Interviewer: The target is a DUF3781 domain-containing protein from Solobacterium.

Target sequence: MNCSKYHWWGNDDDWKECIERYAKDVKEILSHNTKILKNETIEKFLLNIDNINVTSEGRIRIKESLNLNLEDVVEYCKNKISDKNCKISREGKNWICITDDIKILVNACSYMIVSAKKR

Starting minibinder: SDRALRRMAVLLEQQIATDAAILAVIADMKRNGLTPANKREFMRLRRRQSRLMRLWKEARAAN

The predicted pose of the binder on its target:
Amino acid sequence: MNCSKYHWWGNDDDWKECIERYAKDVKEILSHNTKILKNETIEKFLLNIDNINVTSEGRIRIKESLNLNLEDVVEYCKNKISDKNCKISREGKNWICITDDIKILVNACSYMIVSAKKR
Amino acid sequence: SDRALRRMAVLLEQQIATDAAILAVIADMKRNGLTPANKREFMRLRRRQSRLMRLWKEARAAN
Repeated sequence: MNCSKYHWWGNDDDWKECIERYAKDVKEILSHNTKILKNETIEKFLLNIDNINVTSEGRIRIKESLNLNLEDVVEYCKNKISDKNCKISREGKNWICITDDIKILVNACSYMIVSAKKR
Repeated sequence: SDRALRRMAVLLEQQIATDAAILAVIADMKRNGLTPANKREFMRLRRRQSRLMRLWKEARAAN
């Protein structure tokens, strides 16, 4: 990075052009780094997937909603979220995990499964 | 490895914040011209940016 080129105190006419060029470079770096951080956050979520959990009430609701006869709703959801085809994004306080025909919401702070529904 | 990845993520967040602050100071320079205050703040943020880049390289090398 050519930081020294931006010490323009004493140069009258070129400083506006200099800061415009520098601002363009900073905007490109900022955009790139924001994308990297977004991907690292998803990677961290998946790394910690074993922390997901569900309340007793949530377990019942999810079994009904997904028409499941499984004992371990959490393991079922974990496997769906870990699937290569699962698309993961962040909306407010929740991770939105979409795969096949289901959508799973997980609270990003507590890792509690908020809902799991057919699409 | 996990420690290095966490440190790199923290440094990246700080780099993003520092770069956003630099753009804000540049916007102030465009509106108000070069002032002693905005020149001082710009230099402070540039020093921080350089430090964060060095720390990021060190964290990456430890990985």

Designer: Every structure and effect here is predicted, with no input from binding measurements.

Interviewer: What does the first step, E13K, do to the binder?

Designer: Predicted binding is about the same, so the starting design remains the template, the best so far. Glutamate and lysine both lie against target L37, which suggests that their carbon stems matter more than their charge.

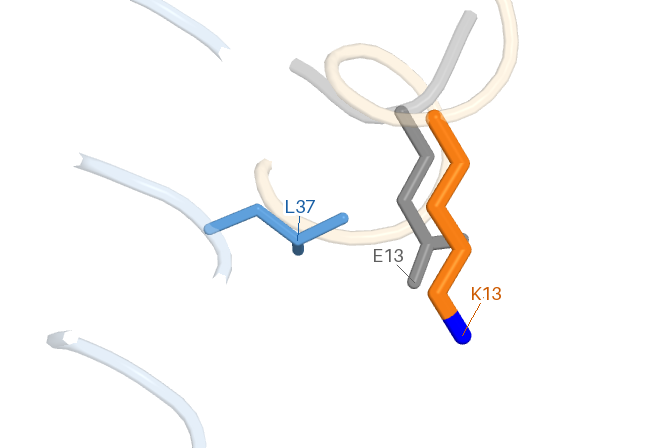
E13K beside target L37, with the old side chain gray, the new one orange and the target blue. Here and below, any dashes link polar atoms that lie close in one sampled model; the discussion ignores those that don't recur across predictions.

Interviewer: What about L34V with M43I?

Designer: The pair is expected to make little difference and is not kept. In the binder's loop, valine still reaches target W15. On its second helix, isoleucine loses methionine's contact with target W9, which appears dispensable.

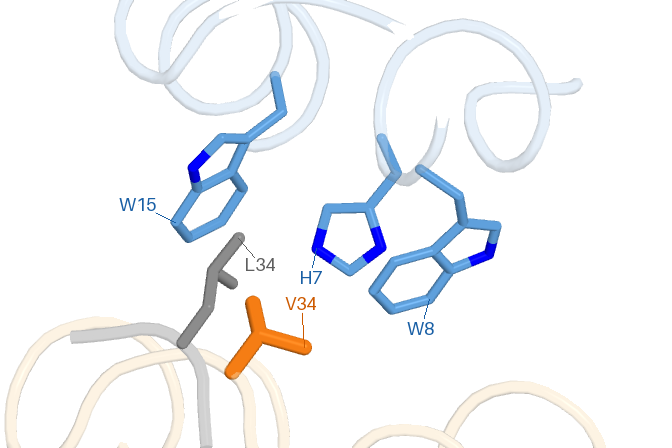
L34V with target H7, W8 and W15.

Interviewer: And L12A with K39G?

Designer: That is a far poorer predicted binder, and the template stays. Leucine on the binder's first helix covers target N33, I36 and L37, whereas alanine only grazes L37. Glycine gives up lysine's contact with target W9. Lost hydrophobic burial is a plausible cause, but glycine can also loosen a helix, so either change could be responsible.

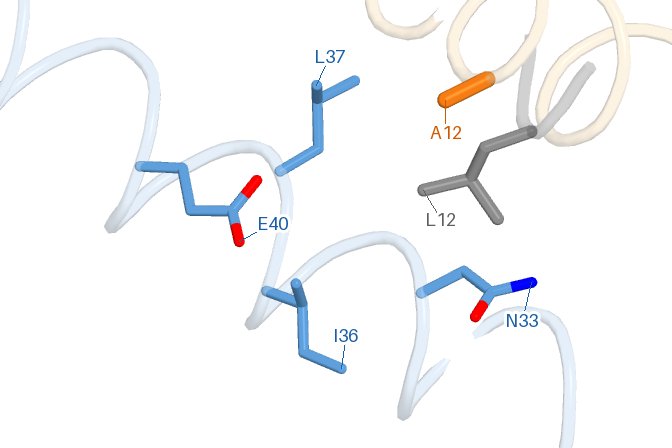
L12A with target N33, I36, L37 and E40.

Interviewer: How does I26L with F42E fare?

Designer: Predicted binding holds level, and neither is adopted. Leucine meets target I19, Y22 and A23 just as isoleucine does. Glutamate loses phenylalanine's contact with target W9 but stays against W8 and Y22, adding a hydrogen bond to that tyrosine which may compensate.

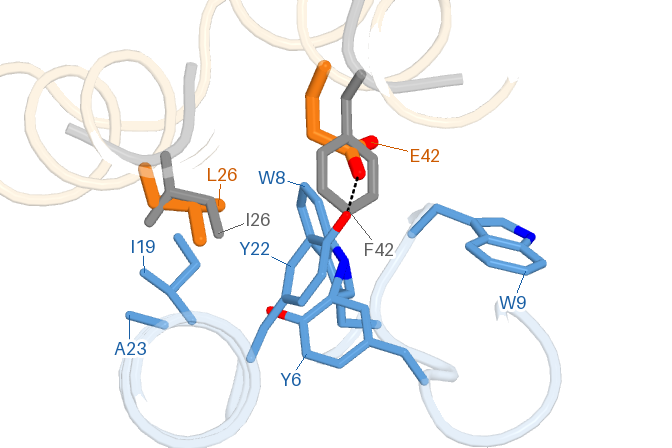
I26L and F42E with target W8, W9, I19, Y22 and A23.

Interviewer: What happens with D2E?

Designer: No real effect is predicted, so aspartate stays. It only brushes target L47, and the longer glutamate finds no lasting partner.

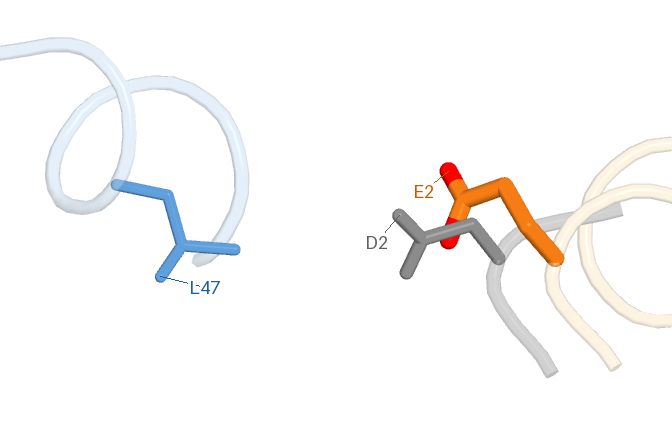
D2E near target L47.

Interviewer: Suppose the changes are A9R and I26Y.

Designer: Together they are expected neither to help nor to hurt, leaving the template as it is. Alanine skims target L37 and E40, and arginine likewise skims L37 and T41. Tyrosine keeps target I19 and A23 while trading Y22 for E20. Elsewhere, binder K30 loses its salt bridge to target E20 and binder K39 gains one to target D12, perhaps an even exchange.

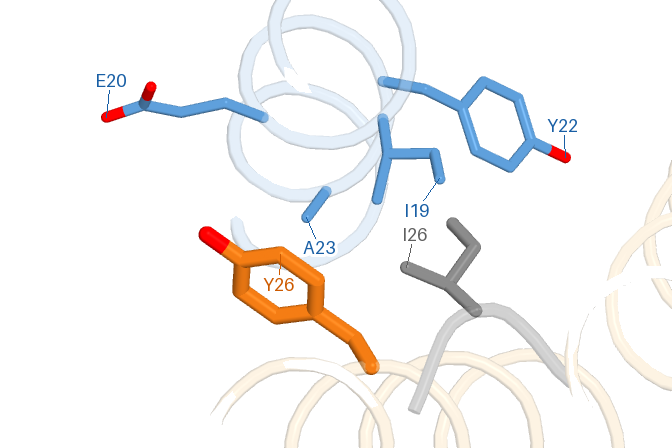
I26Y with target I19, E20, Y22 and A23.

Interviewer: What of L12W with L34I?

Designer: They are expected to hurt and are dropped. Tryptophan retains target N33 and I36 but loses L37. Isoleucine keeps target W15 and adds D12, while binder F42 and M43 leave target W9. The bulky ring may fit less well than leucine, though the pairing leaves that unproven.

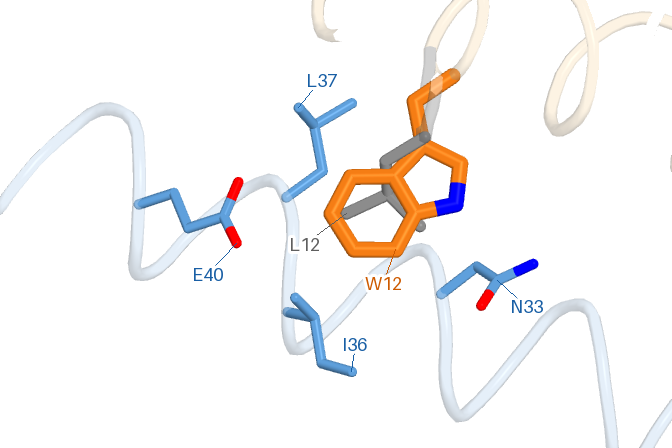
L12W with target N33, I36, L37 and E40.

Interviewer: Does S50M alter anything?

Designer: It is an equally good predicted binder and is not kept. Neither serine nor methionine holds a contact with the target, so the added hydrophobic surface apparently goes unused.

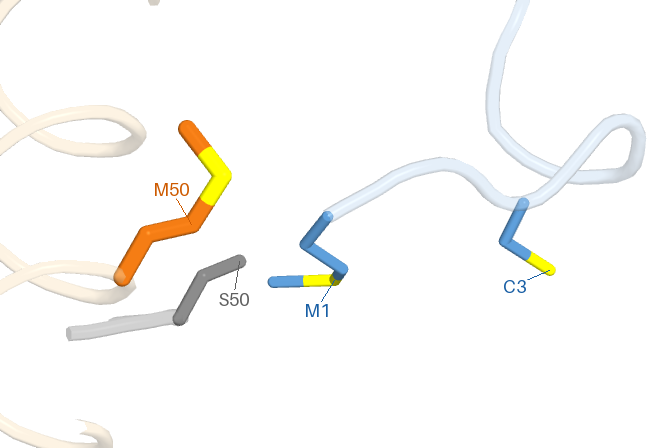
S50M with target M1 and C3.

Interviewer: And L23I with W56F?

Designer: The prediction hardly moves, nor does the template change. Isoleucine keeps leucine's contacts with target V26 and K27 but misses A23, seemingly a tolerable loss. Neither aromatic residue at binder position 56 engages the target consistently.

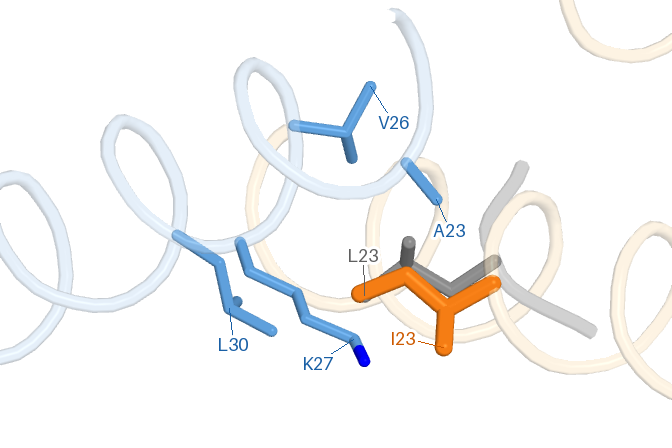
L23I with target A23, V26, K27 and L30.

Interviewer: How about K30S with G33Q?

Designer: Predicted binding is essentially unchanged, and both are set aside. Serine loses the salt bridge to target E20, while glutamine, like glycine, just brushes target W15. The bridge looks optional, perhaps because water competes well for exposed charges.

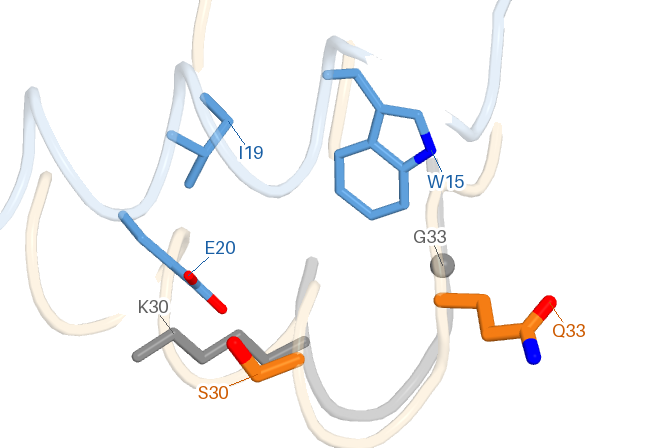
K30S and G33Q with target W15, I19 and E20.

Interviewer: What does A9I do?

Designer: It gives a better predicted binder and becomes the template. Where alanine only skims target L37 and E40, isoleucine nestles against both and reaches T41 and K44. Binder L5 also settles against target E40 and E43, and binder D2 hydrogen-bonds to target N48. A branched hydrophobic side chain probably fills the gap and seats this end of the helix, which the flexible, charged arginine tried earlier does not.

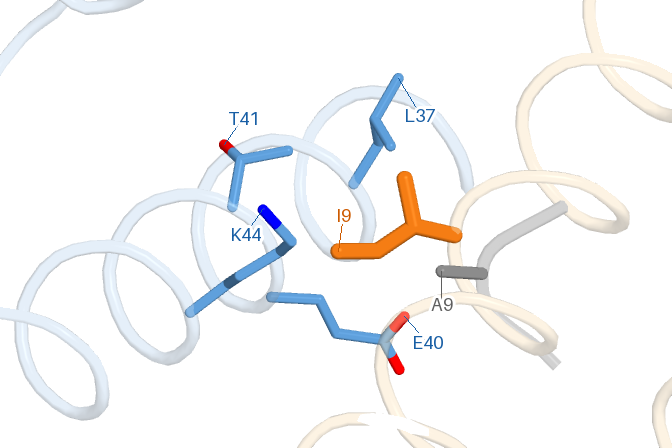
A9I with target L37, E40, T41 and K44.

Interviewer: From there, what about E13D with I26F?

Designer: These are expected to hurt badly, so the A9I template stands. Aspartate nearly loses glutamate's contact with target L37, while phenylalanine keeps target I19, Y22 and A23. Binder D2, L5 and I9 lose target N48, E43 and K44, respectively. Since position 26 accepts leucine and tyrosine in other pairs, suspicion falls on aspartate, which is short and less suited to helices, but it is not tested alone.

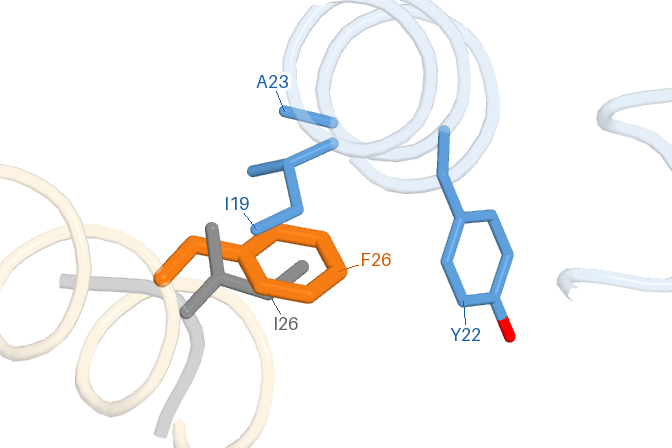
I26F with target I19, Y22 and A23.

Interviewer: What follows from R6E?

Designer: Predicted binding stays about level, and arginine remains. It lies against target K44, putting like charges together, whereas glutamate forms a salt bridge there. The contacts do not explain why that brings no gain.

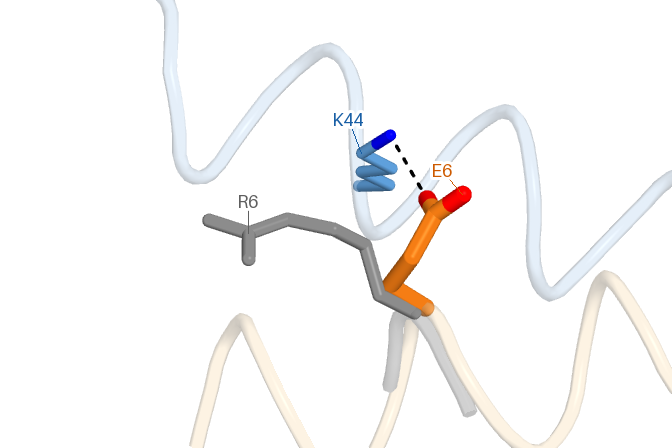
R6E beside target K44.

Interviewer: And D2K with W56Y?

Designer: The pair is expected to help, and both join A9I in the template. Lysine keeps aspartate's contact with target L47 but loses the hydrogen bond to N48. Tyrosine hydrogen-bonds to target E40, which tryptophan only grazes, and binder M8 now rests against E40 too. The hydroxyl is a natural partner for that carboxylate and may explain the gain, but the credit cannot be divided.

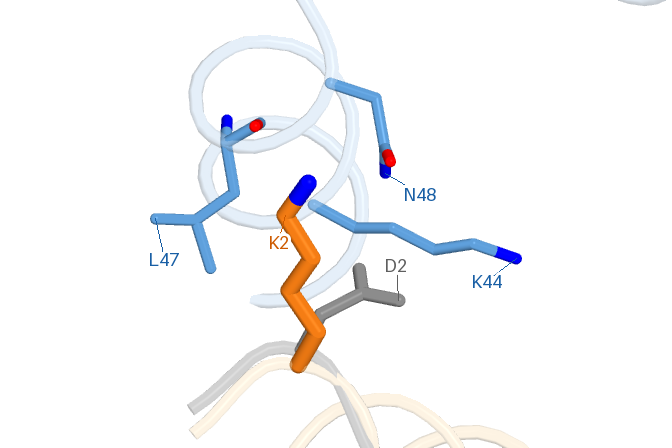
D2K with target K44, L47 and N48.

Interviewer: How does I9A with K39F turn out?

Designer: The result is a much poorer predicted binder, and it is discarded. Alanine lets go of target T41 and K44 and only skims L37 and E40. Binder K2 loses target L47, and binder L5 loses target E40 and E43. Phenylalanine meets target Y6 in place of lysine's W9. Undoing A9I, which helps on its own, likely accounts for some of the drop, though K39F may contribute.

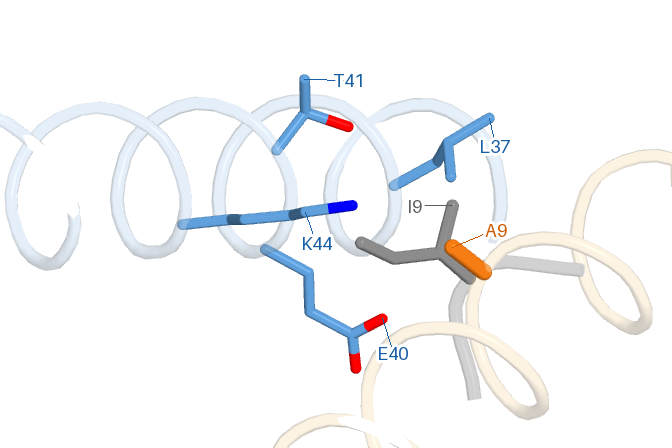
I9A with target L37, E40, T41 and K44.

Interviewer: What about E13Y with M43F?

Designer: No clear change in binding is predicted, so the template stays. Tyrosine takes over glutamate's contact with target L37, and phenylalanine takes over methionine's with target W9. Binder K2 gains a hydrogen bond to target N48, but the rings find no new partners.

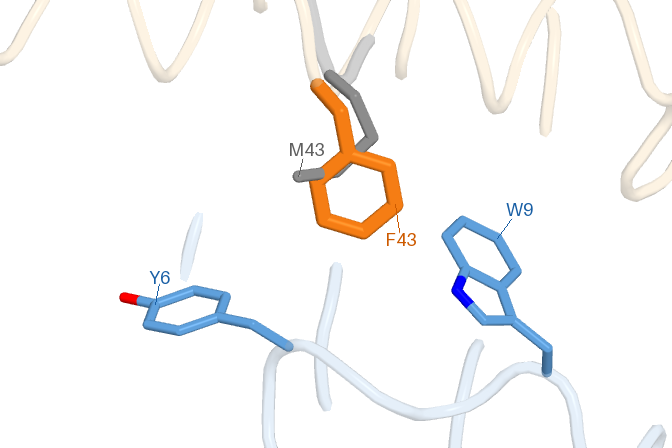
M43F with target Y6 and W9.

Interviewer: Which design is best overall?

Designer: The one carrying D2K, A9I and W56Y. It is a far better predicted binder than the start, with a confidently modelled interface.

Final sequence: SKRALRRMIVLLEQQIATDAAILAVIADMKRNGLTPANKREFMRLRRRQSRLMRLYKEARAAN

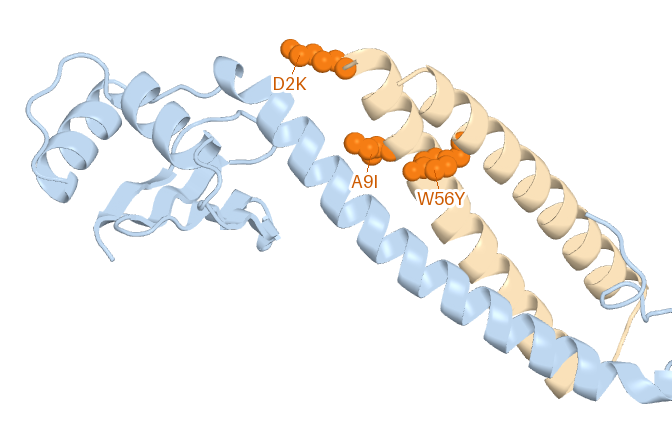
The final complex, with the target pale blue, the binder pale orange and the changed side chains as orange spheres.

Interviewer: So what does this target want from a binder?

Designer: The predictions favor close hydrophobic contact along the target helix running from N33 to K44. The clearest case is isoleucine at binder position 9, against target L37, E40, T41 and K44. Binder L5, M8, L12 and I16 line the same face, and position 13 accepts glutamate, lysine or tyrosine, all long enough to reach target L37. Binder Y56, bonded to target E40, is favored together with K2.

Further along, binder L23 and I26 cover target I19, A23, V26 and K27, with some freedom in hydrophobic shape. Binder L34, K39, F42 and M43 meet the target's tryptophans, and binder R46 and Q49 engage target Y22. Neither adding a salt bridge to target K44 nor removing the one to E20 shifts predicted binding much.

The predictions argue against alanine at binder position 9. With less certainty, because these changes come in pairs, they also disfavor alanine or tryptophan at 12, aspartate at 13, and glycine or phenylalanine at 39.